Client: The target is a BON domain-containing protein from Blastopirellula, possibly a single domain of it: MNAISTELEIMAGEDRRASSDAILTTAARQLLDASGRAELSRLYCAACDGEVVLCGTVPTDTLKLSAVRLVSRLTSVRRVSDFIEVAH

The starting binder is a nanobody: EVQLVESGGGLVQPGRSLTLSCAASGFTFSSAAMGWYRQAPGKQRELVAAIGKGSANYADSVKGRFTISRDNAKNSIYLQMNSLRPEDTALYYCAAVKPSGNGAILYWGQGTQVTVSS

Predicted structure:
């Protein structure tokens, strides 16, 4: 079974991009934590190449939409990938 | 180790249908959020469909034409693509999201090529 190089694509290739990803991840984390909603603080997030991935669970579609909209306002965000599940 | 293996890509004429499959291993499948990305030539990759435990969401460009589904017994997700258009031409990647601390790790496979051309 070949080791899948998918994890290797995290790559040392572009230190500039890795720094930008870390900055964007921190900004997204801070926005979610500062929202005043515990449900958003519990979401997981990471950035890669201007894309922010969100996952976790919220109780309503309204909270899911709020998380996406909040993170989408960050200057360097090109796209938000919404893996958030709604569990009523 | 996480492995995602896509299949089902090919060359099809506009208006036709295609089903993509993704077999997953190396993580607790039933608790993972899964999805399909695509990357067209000259474009940035985009998430076209995502599925959690029972809810799915779609990019606007594929709503009504694409359906994501999951089968936890087979550790697999599927993408049913109907009414295919030339702009759907792309390399399609299966993706899984694993929480890590307060962040997340995104995994994706090697991709399967879908080409829509007359």
């Amino acid at each position: 079974m070949n080791a899948i190089s998918t994890e290797l694509e995290i790559m040392a290739g572009e230190d500039r991009r890795a720094s930008s990803d870390a900055i964007l991840t921190t900004a997204a984390r801070q926005l979610l934590d500062a929202s005043g909603r515990a449900e958003l603080s519990r979401l997981y997030c990471a950035a890669c190449d201007g894309e922010v991935v969100l996952c976790g669970t919220v109780p309503t579609d309204t909270l899911k939409l709020s998380a996406v909209r909040l993170v989408s306002r960050l200057t360097s965000v090109r796209r938000v990938s919404d893996f958030i599940e709604v569990a009523h | 180790e996480v492995q995602l293996v896509e299949s089902g890509g090919g060359l099809v004429q506009p208006g036709r249908s295609l089903t993509l499959s993704c077999a997953a291993s190396g993580f607790t499948f039933s608790s993972a959020a899964m999805g399909w990305y695509r990357q067209a030539p000259g474009k940035q990759r985009e998430l076209v469909a995502a599925i959690g435990k029972g809810s799915a969401n779609y990019a606007d460009s594929v709503k009504g034409r694409f359906t994501i589904s999951r089968d936890n017994a087979k550790n697999s997700i599927y993408l049913q693509m109907n009414s295919l258009r030339p702009e759907d031409t792309a390399l399609y990647y299966c993706a899984a999201v694993k929480p890590s601390g307060n962040g997340a790790i995104l995994y994706w496979g090697q991709g399967t090529q879908v080409t829509v051309s007359s």

How does it sit on the target?

Consultant: All structures and outcomes here are computed, and none is an experimental measurement. Numbering is sequential along each chain, with no antibody scheme.

The nanobody covers the target's strands with both framework and CDR loops. Its Ala33, Tyr37, Leu47, Ala50 and Val97 surround target Phe83. Framework Tyr37 hydrogen-bonds to target Glu51 and Ser81, and Arg45 forms a salt bridge with that glutamate. CDR2 hydrogen-bonds to target Lys64, Asp82 and Glu85, while CDR3 meets target Arg29, Tyr44, Val53 and Cys55. This is our initial template, the running best against which each variant is compared.

Client: What does L106I do in CDR3?

Consultant: It is predicted to be neutral. Leu106 only grazes target Val53, and isoleucine rests against it more fully, but the closer fit brings no clear advantage. The template keeps leucine.

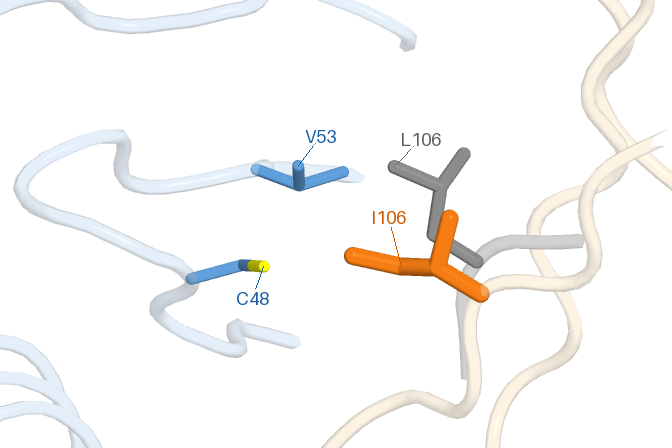
L106I beside target Cys48 and Val53, with the old side chain gray, the new one orange and target residues blue. Only one of the repeated predictions is pictured each time, with dashes for its possible hydrogen bonds; the text follows the consensus of the predictions, so the two can differ.

Client: And V97Y, in the same loop?

Consultant: This variant is expected to be a far weaker binder. Val97 fits against target Val53, Cys55 and Phe83, whereas the tyrosine variant has no reliable docked arrangement. The ring is probably too large for that space.

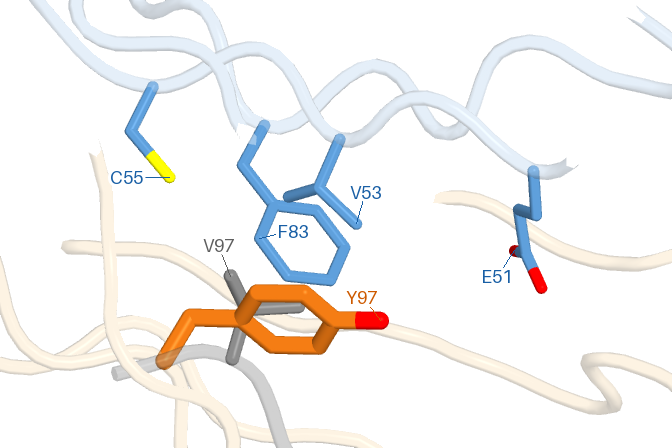
V97Y with target Glu51, Val53, Cys55 and Phe83.

Client: How about P99A?

Consultant: It performs like the template in silico and is not adopted. Proline and alanine both lie against target Tyr44, suggesting that this CDR3 contact does not require proline's rigid ring.

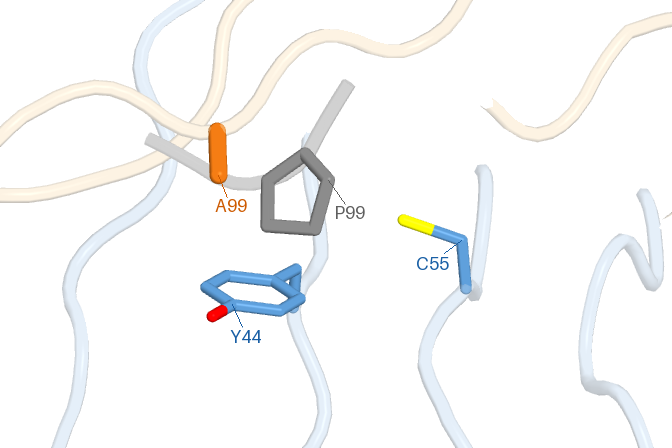
P99A near target Tyr44 and Cys55.

Client: What happens with V97T?

Consultant: The replacement is computed to be neutral. Threonine keeps valine's contacts with target Cys55 and Phe83 but loses Val53, while binder Leu106 settles against Phe83. Threonine is shaped much like valine, so size seems to matter more here than strict hydrophobicity. Val97 stays.

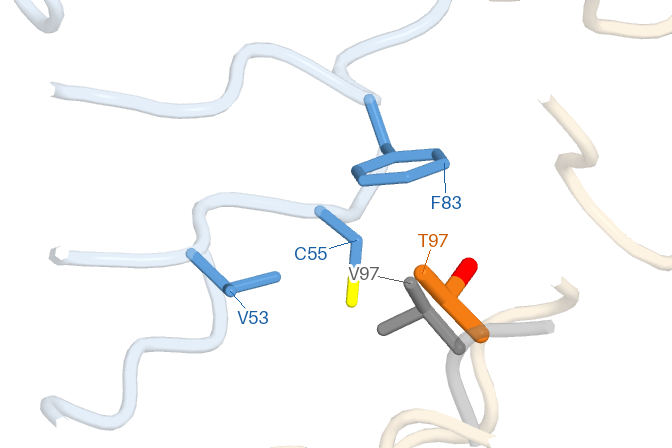
V97T among target Val53, Cys55 and Phe83.

Client: What about S55R in CDR2?

Consultant: Predicted binding is about the same. Ser55 brushes target Glu85 and Val86. Arginine forms a salt bridge with target Asp61, but the backbone of binder Gly54 loses its hydrogen bond to Glu85. Gain and loss may cancel, and serine remains.

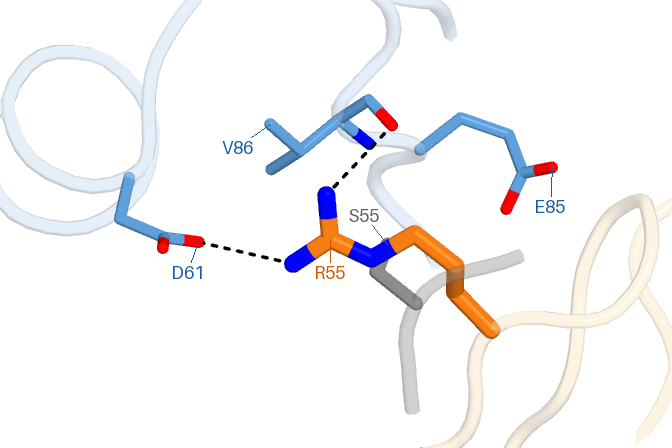
S55R with target Asp61, Glu85 and Val86.

Client: And A33R in CDR1?

Consultant: That is predicted to be beneficial, and the variant becomes the template. Alanine touches only target Phe83. Arginine preserves that contact, lies along target Gly56, and hydrogen-bonds to the Gly56 backbone and to Thr57. Its long stem apparently supplies packing while its tip reaches polar partners beyond alanine's range.

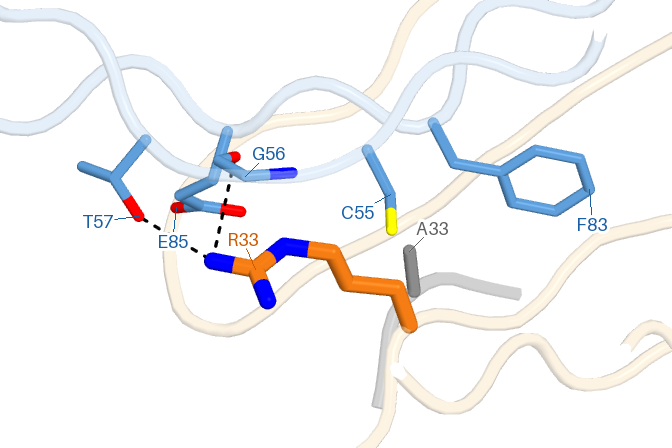
A33R with target Cys55, Gly56, Thr57, Phe83 and Glu85.

Client: How does G103Y fare in CDR3?

Consultant: It underperforms in silico, so glycine stays. Gly103 lightly touches target Tyr44 and Cys45, while tyrosine rests on target Thr25. That new contact does not explain the decline; perhaps the loop needs glycine's backbone freedom.

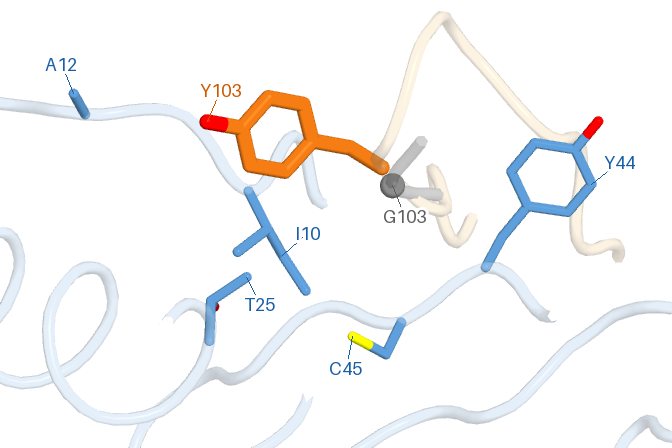
G103Y with target Ile10, Ala12, Thr25, Tyr44 and Cys45.

Client: What about G52K/P99Y/N102F/A104F together?

Consultant: The combination is computed to be highly unfavorable. In the template, Gly52 skims target Glu85, Pro99 meets Tyr44, the Asn102 backbone bonds to Arg29 and Cys45, and Ala104 sits loosely by Cys45, Ala46 and Cys55. The variant cannot be placed with confidence. Every replacement adds bulk, so crowding is plausible, but none can be blamed individually.

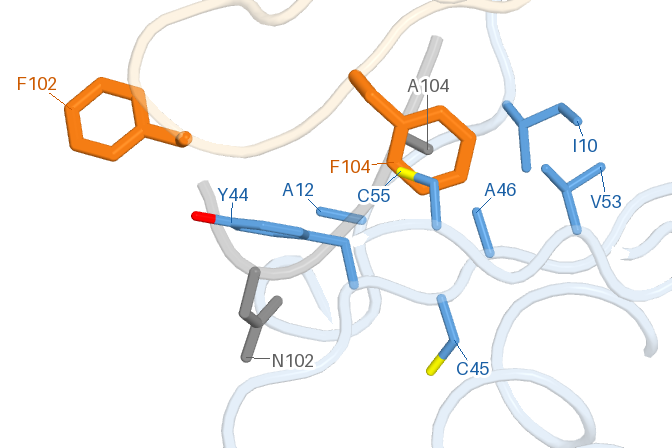
A104F and N102F, laid onto the template's pose, with target Ile10, Ala12, Tyr44, Cys45, Ala46, Val53 and Cys55.

Client: And L106N?

Consultant: It is predicted to be strongly deleterious. Leu106 has only glancing contacts with target Leu8, Glu51, Val53 and Phe83, yet asparagine leaves no dependable pose. Since isoleucine is tolerated, this mostly nonpolar neighborhood seems to need a hydrophobic side chain, even a loosely fitting one.

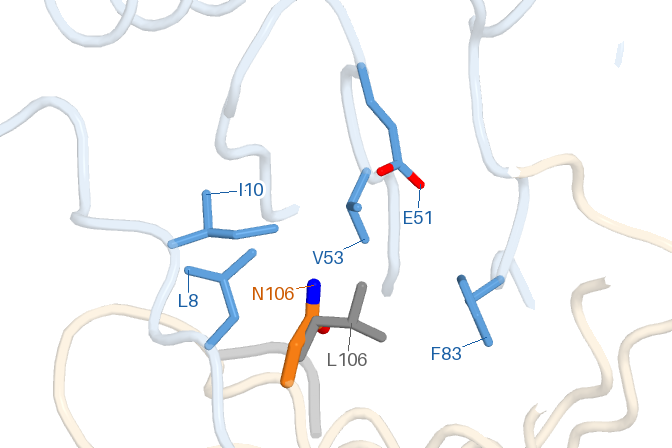
L106N, laid onto the template's pose, with target Leu8, Ile10, Glu51, Val53 and Phe83.

Client: What does N102E change?

Consultant: The variant is expected to bind about as well as the template. Glutamate retains both backbone hydrogen bonds, to target Arg29 and Cys45, and adds a salt bridge with Arg29. The cost of drawing charges away from water may offset that attraction. Asn102 is retained.

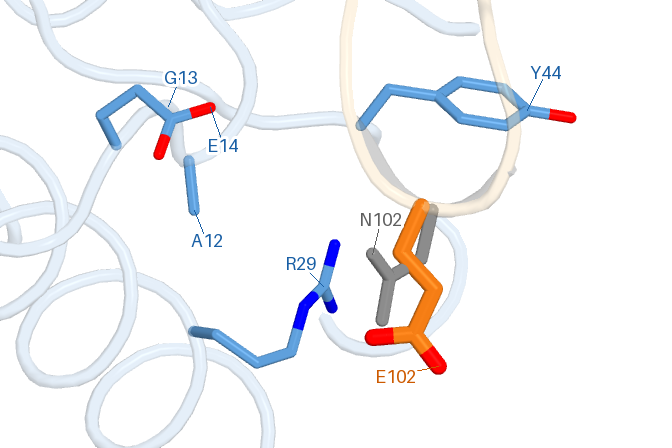
N102E with target Ala12, Gly13, Glu14, Arg29 and Tyr44.

Client: How about R33L?

Consultant: It underperforms by a wide margin in silico. Arg33 hydrogen-bonds to target Gly56 and Thr57, which leucine's side chain cannot do, and no convincing complex emerges. Alanine lacks those bonds too and still docks, so the trouble may be branched, nonpolar bulk pressed against polar groups.

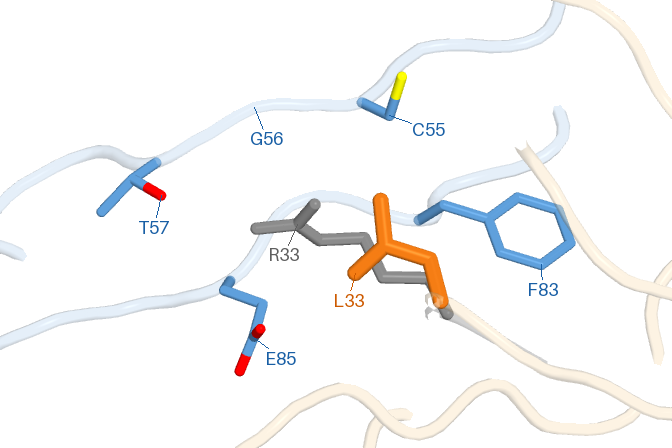
R33L with target Cys55, Gly56, Thr57, Phe83 and Glu85.

Client: And R33Q?

Consultant: This one is predicted to be neutral. Glutamine still lies against target Gly56 and Phe83 and hydrogen-bonds to both backbones, though the Thr57 bond is gone. A flexible side chain with a polar tip seems able to stand in without a positive charge. The template keeps Arg33.

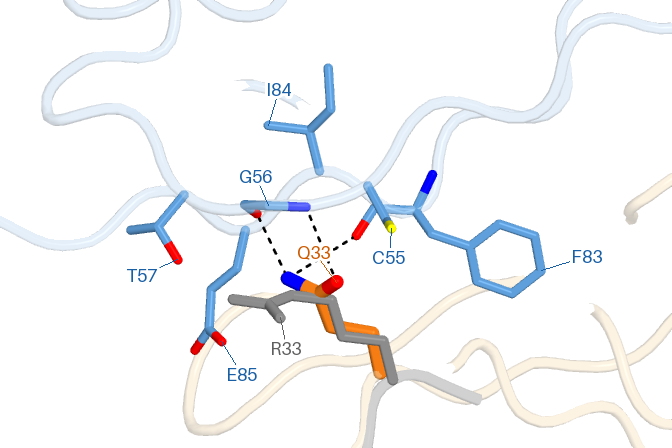
R33Q with target Cys55, Gly56, Thr57, Phe83, Ile84 and Glu85.

Client: What comes of S55N/N102R/A104P/L106P?

Consultant: A much weaker binder is expected. The template's Ser55 hydrogen-bonds to target Glu85 and its Asn102 to Arg29 and Cys45, while Ala104 and Leu106 lightly touch the target's strands. The variant has no trustworthy pose. Two new prolines could distort CDR3, although their effects cannot be separated from the others.

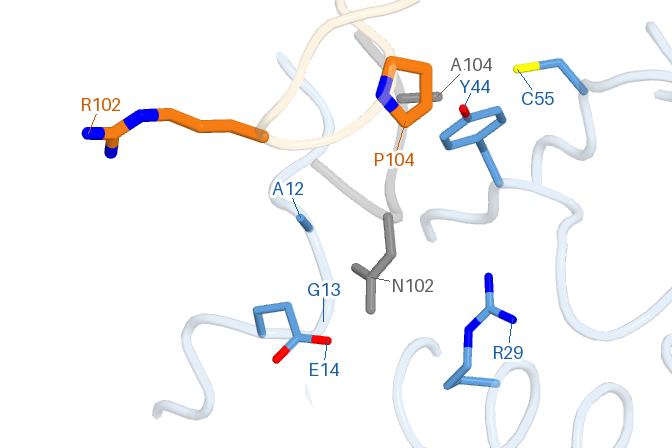
N102R and A104P, laid onto the template's pose, with target Ala12, Gly13, Glu14, Arg29, Tyr44 and Cys55.

Client: What about K53N in CDR2?

Consultant: It is computed to make little difference, and lysine stays. Either residue bonds to target Glu85 through its own backbone, which probably explains why the swap is tolerated.

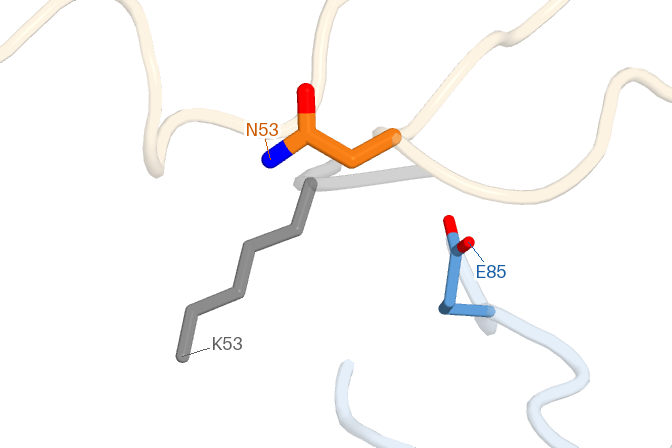
K53N beside target Glu85.

Client: And R33S/K53R/N57P/S100A?

Consultant: Together they are predicted to be severely deleterious, with no well-defined complex. Serine is too short to reproduce Arg33's reach to target Gly56 and Thr57, and proline cannot offer Asn57's side-chain bonds to target Lys64 and Asp82. Lys53 contacts target Glu85 through its backbone, and Ser100 has no steady partner. The first two losses look likelier causes, but neither is isolated.

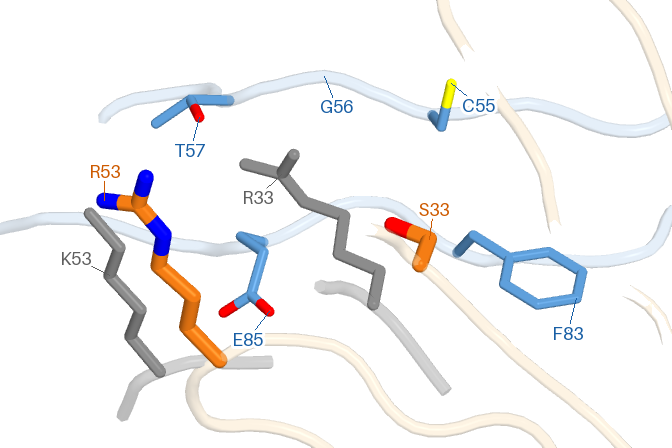
R33S and K53R with target Cys55, Gly56, Thr57, Phe83 and Glu85.

Client: How does N57E do alone?

Consultant: It is computed to be very unfavorable. Asn57 in CDR2 hydrogen-bonds to target Lys64 and the Asp82 backbone; with glutamate, the binder finds no reliable placement. Glutamate might attract the lysine, but it is longer, lacks the amide's hydrogen-bond donor and may be repelled by Asp82.

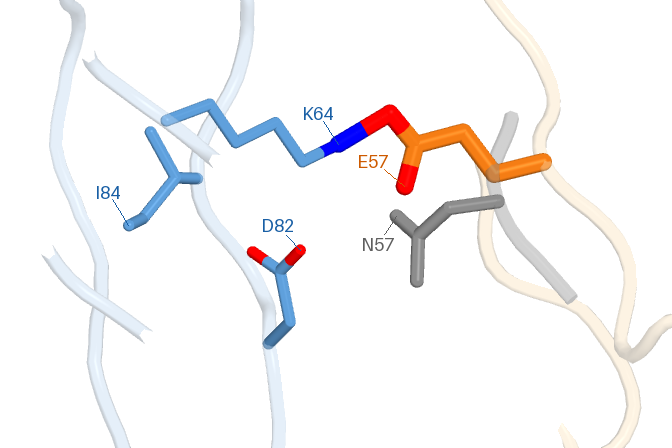
N57E with target Lys64, Asp82 and Ile84.

Client: What about A104L in CDR3?

Consultant: This variant is expected to be a stronger binder and becomes the template. Where alanine scarcely reaches target Cys45, Ala46 and Cys55, leucine nestles against them and against Tyr44 and Val53. Binder Arg33 also gains a salt bridge with target Glu85, and binder Trp108 meets Thr6, while Asn102 loses its backbone bonds to the target. Filling the hydrophobic patch appears to outweigh that loss.

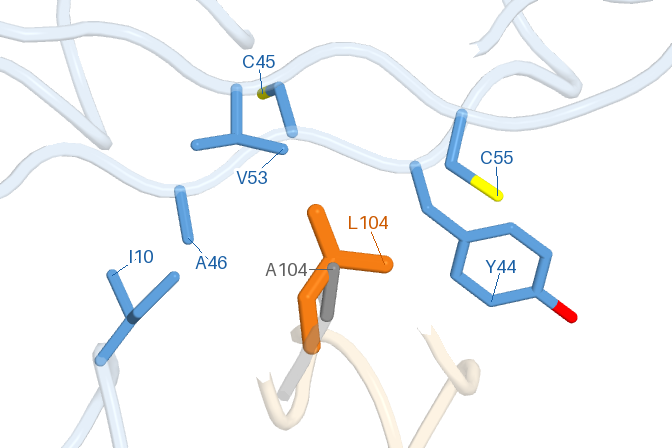
A104L with target Ile10, Tyr44, Cys45, Ala46, Val53 and Cys55.

Client: And T28D/A32Y/R33A/A56T?

Consultant: It outperforms the template in silico, and all four replacements are carried forward. Ala33 keeps only the packing against target Phe83, giving up arginine's hydrogen bonds and salt bridge. CDR1 positions 28 and 32 have no steady target contact before or after, and Thr56 in CDR2 just reaches target Lys64, which alanine does not.

Elsewhere, binder Ser55 gains a hydrogen bond to target Glu85 and contact with Val86, and Leu106 settles on Phe83, while Trp108 loses a backbone bond with target Thr6. The interface may shift subtly, but these contacts do not clearly explain the gain, and no single replacement earns the credit.

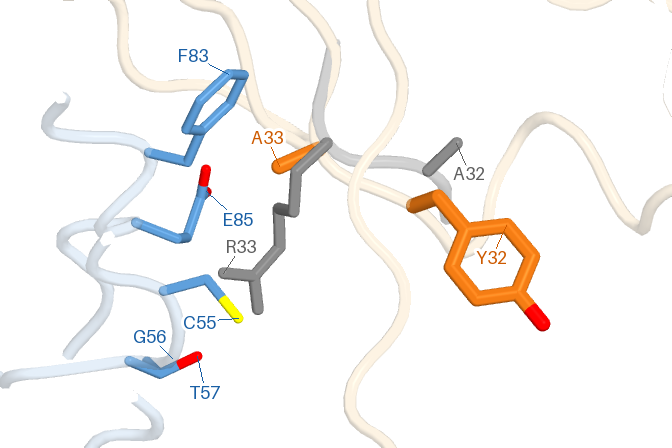
R33A and A32Y with target Cys55, Gly56, Thr57, Phe83 and Glu85.

Client: Which design ranks best overall?

Consultant: That last variant does: EVQLVESGGGLVQPGRSLTLSCAASGFDFSSYAMGWYRQAPGKQRELVAAIGKGSTNYADSVKGRFTISRDNAKNSIYLQMNSLRPEDTALYYCAAVKPSGNGLILYWGQGTQVTVSS

It differs from the start by T28D/A32Y/A56T/A104L, since position 33 has returned to alanine. It is expected to be a far stronger binder than the starting design, and its modelled interface is moderately confident.

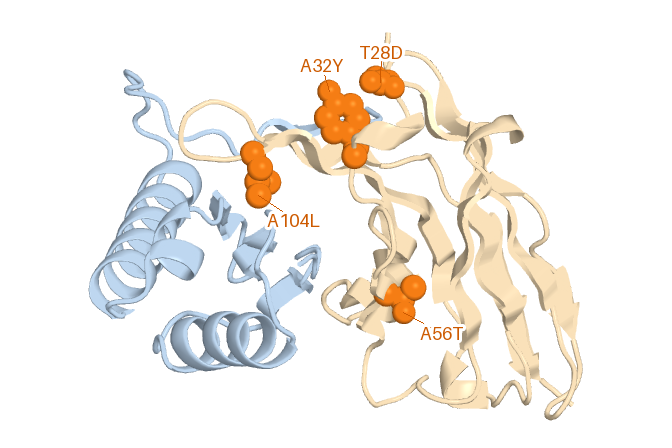
The whole final complex, with the target pale blue, the binder pale orange and side chains that differ from the start as orange spheres.

Client: So what does this target want from a binder?

Consultant: The predictions favor a hydrophobic center with polar contacts around it. Binder Ala33, Tyr37, Leu47, Ala50, Val97 and Leu106 enclose target Phe83, while Leu104 covers the neighboring patch around target Tyr44, Val53 and Cys55. Position 97 suits a compact branched residue, valine or threonine, and position 106 suits leucine or isoleucine. Position 33 accepts arginine or glutamine, and also alanine, as in the best combination.

At the edges, the favored designs keep Tyr37 and Arg45 on target Glu51, the CDR2 backbone on Glu85, and Asn57 beside Lys64 and Asp82. The extra salt bridges from binder positions 55 and 102 bring no predicted gain.

The predictions argue against tyrosine at 97 or 103, leucine at 33, glutamate at 57 and asparagine at 106. They also disfavor the combinations that load CDR3 with aromatic rings or introduce prolines into CDR2 or CDR3, though the responsible replacements there remain uncertain.